# Designing a minibinder against a DUF3081 family protein

The starting design is a 77-residue minibinder that lays its first strand along a strand of the target, a DUF3081 family protein. Its second helix and the following loop cover the neighbouring surface. All structures and binding effects here come from computation, not experiment.

Target sequence: MDNKLTIKEFLRVFDCVRSSGKLLDNRYVLDEISAWHDYDGYTCWLGYKDVTVTLMFHGSLKIEFDKSSNYSDFTNQCLAMITANHSVKES

Starting design: MEEIEKKIIEAMKKSKSATEFLDKLIENGLLKDDISVEVIEEPGGKFNVIIKSKDEKGRNIIYIFENGELKAKIILQ

Predicted starting complex, target first:
Amino acid sequence: MDNKLTIKEFLRVFDCVRSSGKLLDNRYVLDEISAWHDYDGYTCWLGYKDVTVTLMFHGSLKIEFDKSSNYSDFTNQCLAMITANHSVKES
Amino acid sequence: MEEIEKKIIEAMKKSKSATEFLDKLIENGLLKDDISVEVIEEPGGKFNVIIKSKDEKGRNIIYIFENGELKAKIILQ
């Protein structure tokens, strides 16, 4: 199995959604993935259907979902987004 | 102890991150359509897992795992 999603990859997804997504109700949205942060910016979130990933202070993750197929879809979309944006960060 | 509980504990002990743990659960066929999961990483490479599933009779079961140990198993009617 491909074990490529770490906090680094989730932070890249967060940055991608924030920079290229549309702002809707205080959340940035790109390709059904939402990204938001708390007022102070210490905590960041990624959302996709019932999947929520919390990027906590000191680089810890919280991952929660109600339906495992949504988690699988989420991870596939994250990998696709990172791959599609690889050339944007060549500098 | 049930086989699924042992497999979850084993995956927790062999994993250094939440995503590695979830990947192991997927590889072992432990994540089904109706399983709810919460994984929280803590400092020192520890993490806690809450799993909500259904048994053969359709009862909701909540499992609470803490750092490689089953801490609670709650069966809801």

Binder V37, V39 and E41 make backbone hydrogen bonds with target F65, I63 and L61, respectively. Beside them, binder L22 rests against target I63, F65 and Y71. Each trial mutates the template, meaning the best design so far, and mutations always refer to the binder.

## The second helix and the strand edge

The first trial is I26N+E41W. Binder I26 leans on target Y71, while E41 touches target S60 and bonds to the backbone of L61. Which direction does predicted binding move? Sharply downward. No reliable bound arrangement emerges. Asparagine may suit the aromatic ring poorly, or tryptophan may crowd the strand edge.

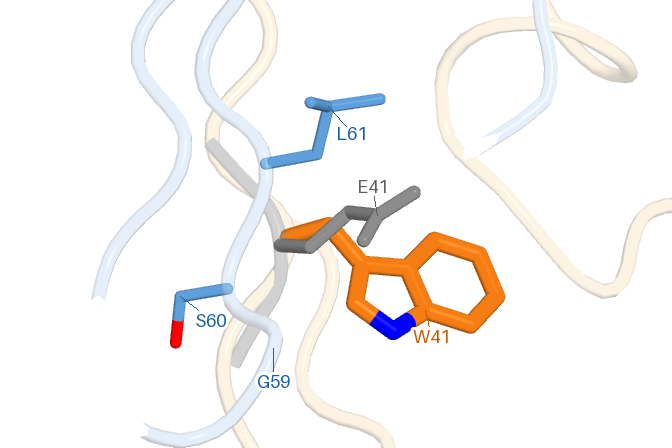
E41W beside target G59, S60 and L61, with the old side chain gray, the new one orange and target residues blue. The close-ups each come from a single predicted structure, whose polar contacts are dashed; the discussion ignores those that don't recur across predictions.

I26V+E41D shortens the same two side chains, beside target Y71 and L61. Would this variant be predicted to bind more weakly than the template, or more strongly? Much more weakly, again without a dependable placement. Both mutations preserve chemical character, so reach or shape may matter at one of these sites.

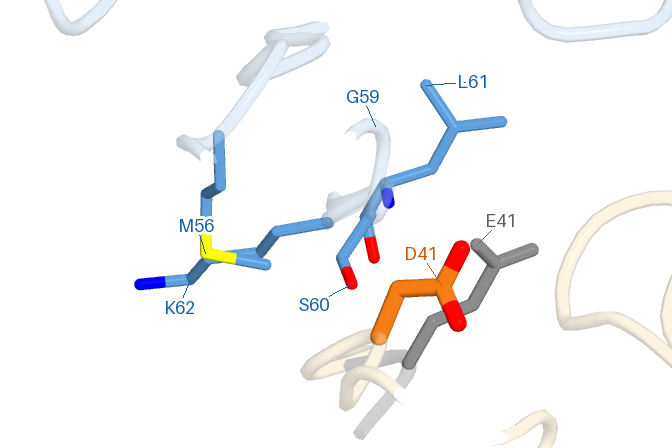
E41D laid onto the earlier design's pose, near target S60, L61 and K62.

E27S+L31T changes a helix residue with no lasting target contact and a loop leucine touching target F65 and S68. Suppose someone claims it is the better binder: do the predictions agree? No, it is modelled to bind worse. T31 loses both contacts, and binder E41 loosens its hold on target S60 and L61. Threonine is probably too short and polar to cover the phenylalanine.

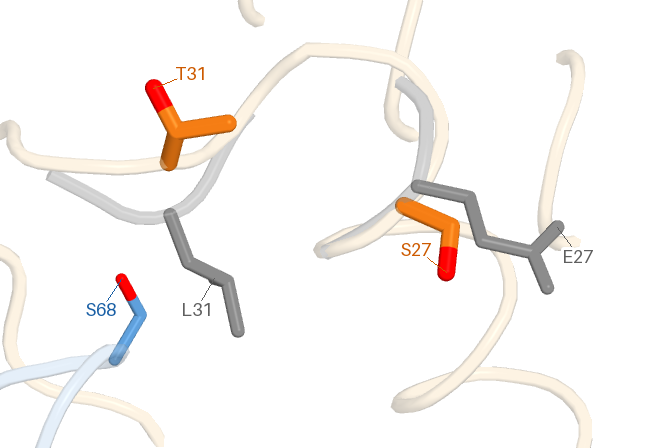
L31T+E27S with target S68, the old binder laid onto the new pose.

## The helix face near the target's N-terminus

Next comes T19S+Y63R. Binder T19 touches target L5 and F10 and hydrogen-bonds to the L5 backbone; binder Y63, on the third strand, has no stable target contact. Keep or toss? Keep: predicted binding improves, and this becomes the template. S19 retains only the contact with L5, and R63 stays off the interface. Elsewhere, binder I26, E42 and P43 gain contacts with target S68, S60 and G59, respectively, though L31 and E41 give up some. The smaller serine may let the binder settle differently, but neither mutation can be credited alone.

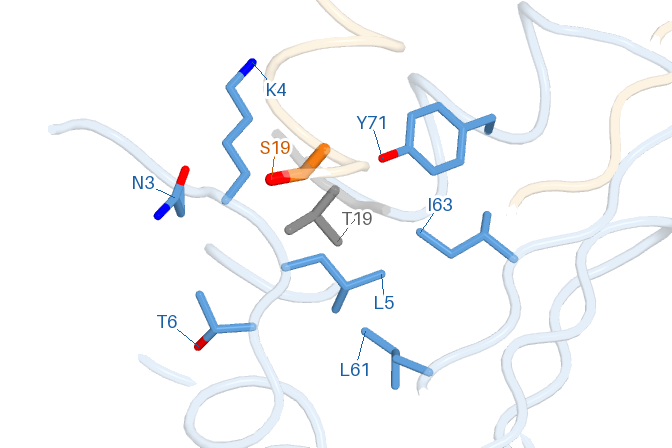
T19S among target residues including K4, L5 and I63.

In E2T+D23N, binder E2 has no regular partner on the target, whereas D23 forms a salt bridge with target K4. Which way does predicted binding go? Far down. Neither new residue holds a contact, and the binder shifts position. Losing the charge pair may contribute, but so may the change at position 2.

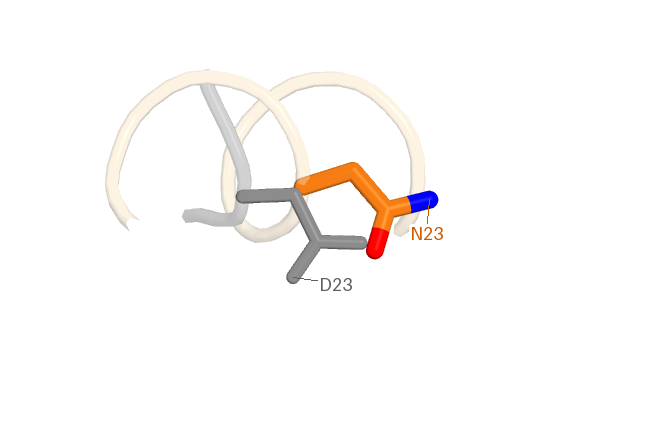
D23N with the old binder laid onto the new pose, and no target residue close enough to draw.

D23A+P43A replaces that same partner of target K4, plus the proline against target G59. Should we expect weaker or stronger binding? Weaker, most likely. Neither alanine keeps a contact, and binder E42 loses its hydrogen bond to target S60, although S19 gains one to the L5 backbone. Proline's rigidity may help position that end of the strand.

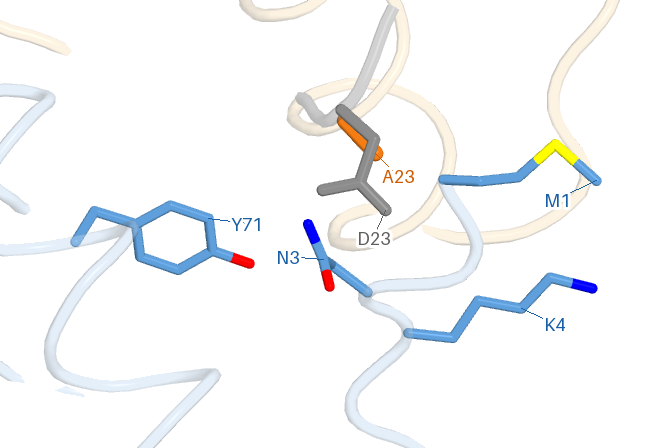
D23A near target M1, N3, K4 and Y71.

D23M+E38H again alters the salt bridge to target K4, along with binder E38, which touches target K62 and sits close to the like-charged E64. Would you agree that this makes a better binder? The prediction disagrees: it is far worse. M23 still touches K4, and H38 hydrogen-bonds to E64, but the contacts of binder E42 and P43 disappear, as does that of I26 with target S68. The new bond apparently cannot offset the other changes.

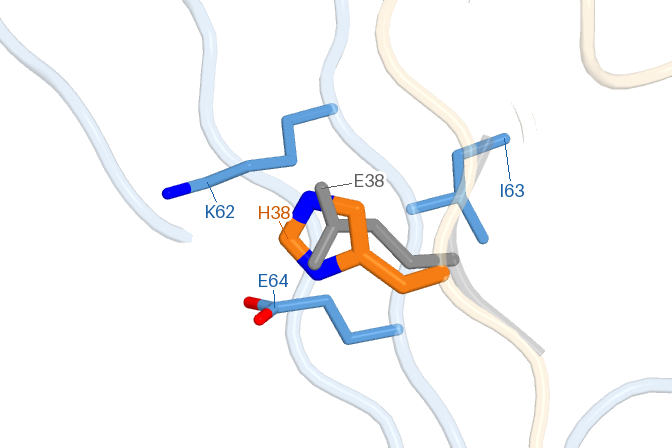
E38H with target K62, I63 and E64.

## The paired strand and the helix beside it

L22V+E38H combines that histidine, over target K62 and E64, with a shortening of the leucine against target I63, F65 and Y71. Is it one to keep or toss? Toss; predicted binding falls steeply. V22 touches the same residues and H38 bonds to E64, but H38 leaves K62 and binder D33 loses its hydrogen bonds to target S68. Valine may fill the hydrophobic patch less well, or histidine, common to both recent losses, may fit badly.

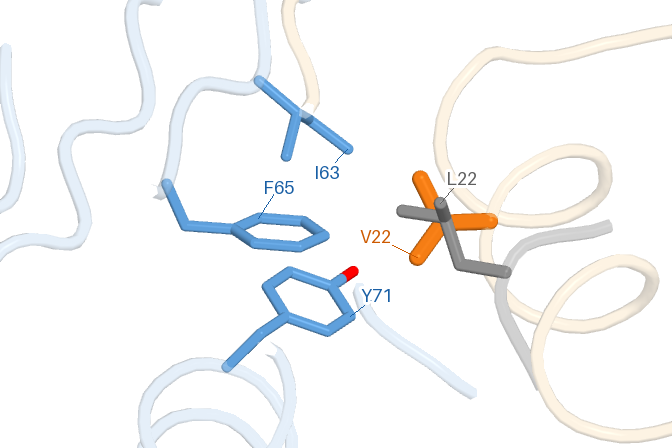
L22V against target I63, F65 and Y71.

In E20R+V39T, binder E20 only grazes target N3, and V39 pairs through its backbone with target I63. Where does predicted binding head? Steeply downward, with no convincing docked structure. Arginine might be repelled by target K4, or threonine might be too polar beside I63; this trial cannot separate them.

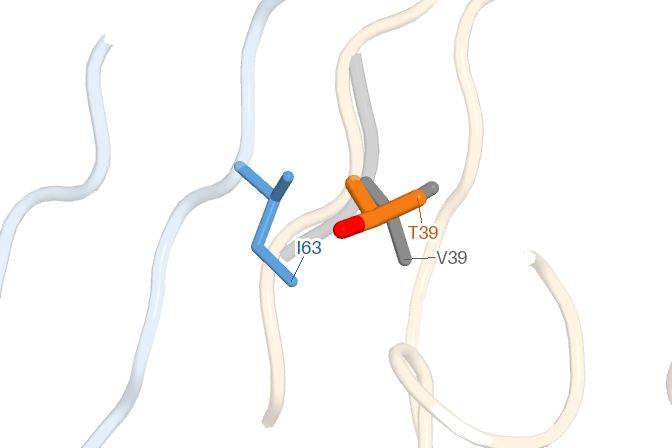
V39T beside target I63.

S19H+E38D enlarges the serine against target L5 and shortens the glutamate over target K62 and E64. Is the expected binding weaker or stronger? Much weaker. H19 touches K4 as well as L5, while D38 loses K62 and remains near E64. Binder E42 and P43 also lose their contacts. Histidine may prop the helix away, and aspartate leaves the charge repulsion unresolved.

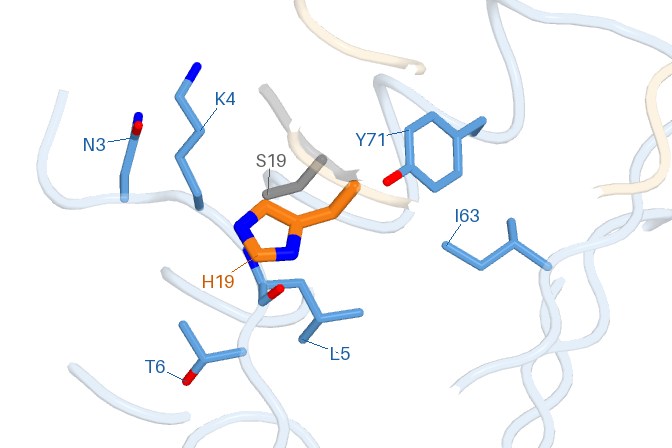
S19H among target residues including K4, L5 and I63.

S19Y+L31S changes the same serine by target L5, and the leucine that touches target F65 and makes a backbone hydrogen bond to S68. The claim is that it binds better: agree or disagree? Disagree; it is predicted to be far worse, and finds no trustworthy placement. Tyrosine could be too bulky at 19, and serine would leave F65 less covered.

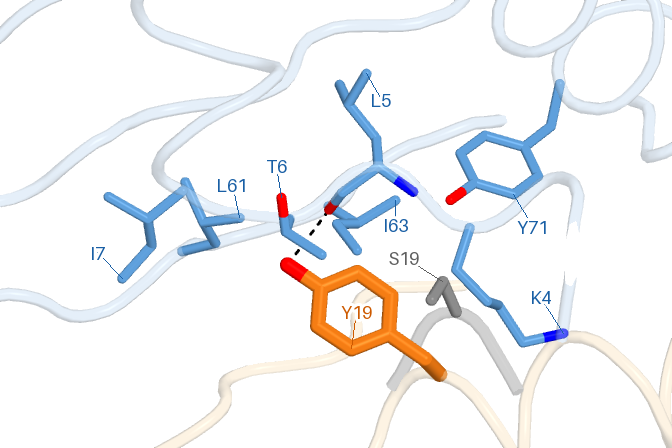
S19Y among target residues including L5, I7, L61 and I63.

D23N+E38T neutralizes two acids, the one paired with target K4 and the one over target K62 and E64. On predicted binding, keep or toss? Keep; it improves, and this is the new template. N23 merely brushes target N3 and Y71, so the salt bridge is dispensable in this combination. T38 retains both neighbours without repelling E64, and threonine suits strands well. Since D23N also appeared in a large loss, T38 is the likelier contributor, though it is never tested alone. The histidine variants suggest that removing the charge is not enough.

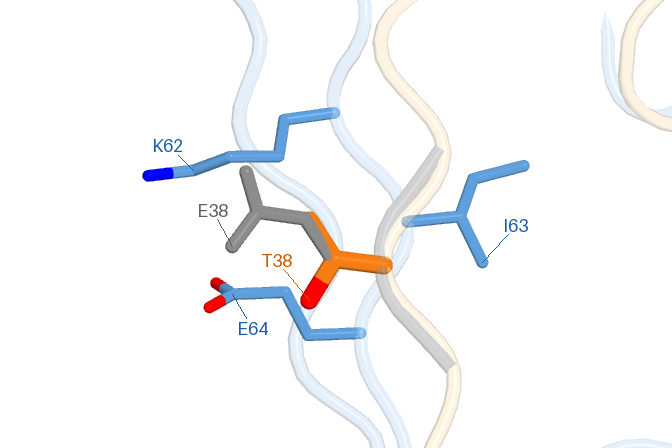
E38T with target K62, I63 and E64.

A18G+V39M changes two neighbours of target I63: binder A18 touches it faintly, and V39 pairs with its backbone. Which direction does modelled binding take? Neither; it stays about flat, and the template stands. G18 loses its contact, while M39 keeps the backbone bond and adds side-chain contact with I63. The effects may cancel, or both may be small.

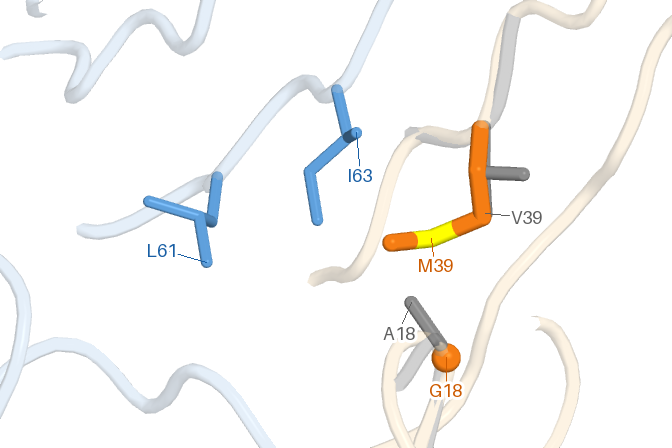
V39M+A18G near target L61 and I63.

In V37Y+P43A, binder V37 both lies against and backbone-pairs with target F65, and P43 meets target G59. Would the prediction be weaker or stronger than for the template? Far weaker. Y37 preserves both interactions, A43 only skims target H58 and G59, and binder L31 loses its backbone bond to target S68. The ring may crowd that loop, and losing proline may also cost something.

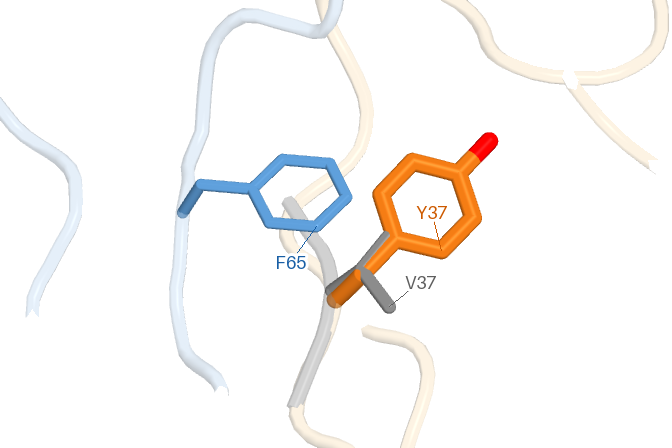
V37Y beside target F65.

## The loops and the ends of the strand

L31M+S36T changes the leucine against target F65 and S68 and the serine hydrogen-bonded to target D66. Is it fair to call this the better binder? No, predicted binding is worse. T36 keeps the D66 bond, and M31 touches both neighbours but lacks the backbone bond to S68. Binder S19 also slips off target L5. Leucine's shape may matter as well as its hydrophobicity.

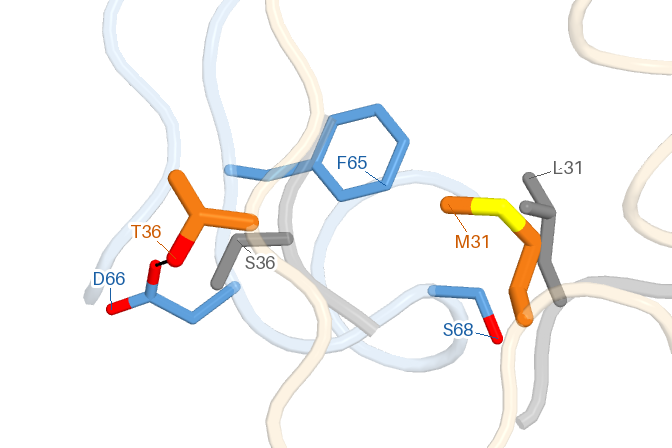
S36T+L31M with target F65, D66 and S68.

In N23T+E42N, binder N23 lightly meets target N3 and Y71, and E42 hydrogen-bonds to target S60. Keep or toss? Either would do: predicted binding is about equal, so the template stays. T23 brushes N3, and N42 preserves the S60 bond, suggesting that this bond needs a polar partner but no charge.

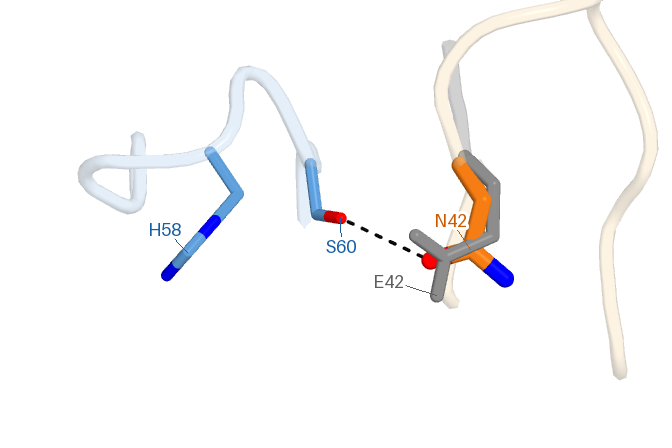
E42N near target H58 and S60.

S19G+L31R removes the side chain against target L5 and replaces the leucine at target F65 and S68. Does predicted binding move up or down? Down. G19 scarcely reaches L5, while R31 leaves F65 and only grazes S68. Both lost hydrophobic coverage and glycine's tendency to loosen helices are plausible causes.

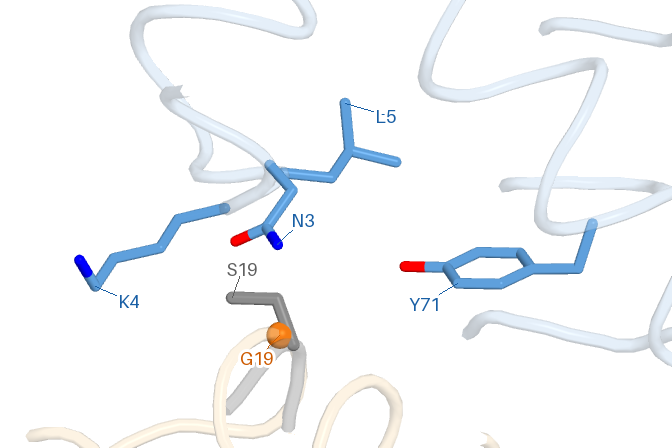
S19G near target N3, K4, L5 and Y71.

## The whole interface

The best design carries T19S+D23N+E38T+Y63R. It is predicted to bind far better than the start, with a confidently modelled interface.

Final design: MEEIEKKIIEAMKKSKSASEFLNKLIENGLLKDDISVTVIEEPGGKFNVIIKSKDEKGRNIIRIFENGELKAKIILQ

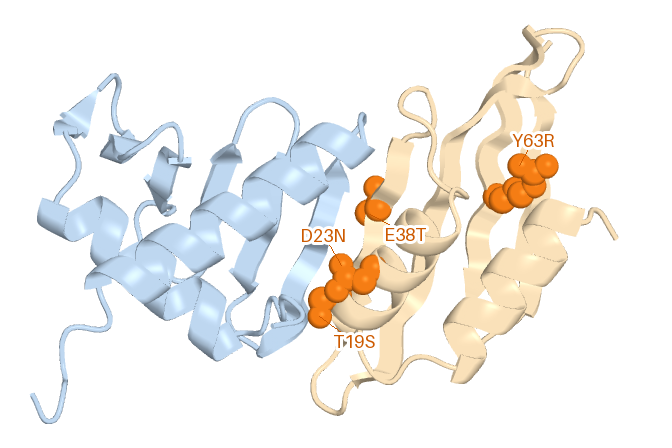
The final complex, with the target pale blue, the binder pale orange and side chains that differ from the start as orange spheres.

## What this target wants

The predictions favor a binder strand whose positions 37, 39 and 41 pair with the backbone of target F65, I63 and L61. Around it, they favor aliphatic side chains on target I63, F65 and Y71, supplied by binder L22, I26, L31 and V37. Every variant replacing one of these four loses ground, although each carries a second mutation.

Polar groups suit the rim: binder D33 bonds to target S68 and S69, S36 to target D66, and glutamate or asparagine at 42 to target S60. The predictions also favor serine at 19 against target L5, a compact neutral threonine at 38 over target K62 and E64, and proline at 43. Position 23 can do without its charge, and the contacts do not explain any role for binder R63.

The predictions argue against rings at 19 and 37, histidine or an acid at 38, and short or charged replacements for the leucine at 31.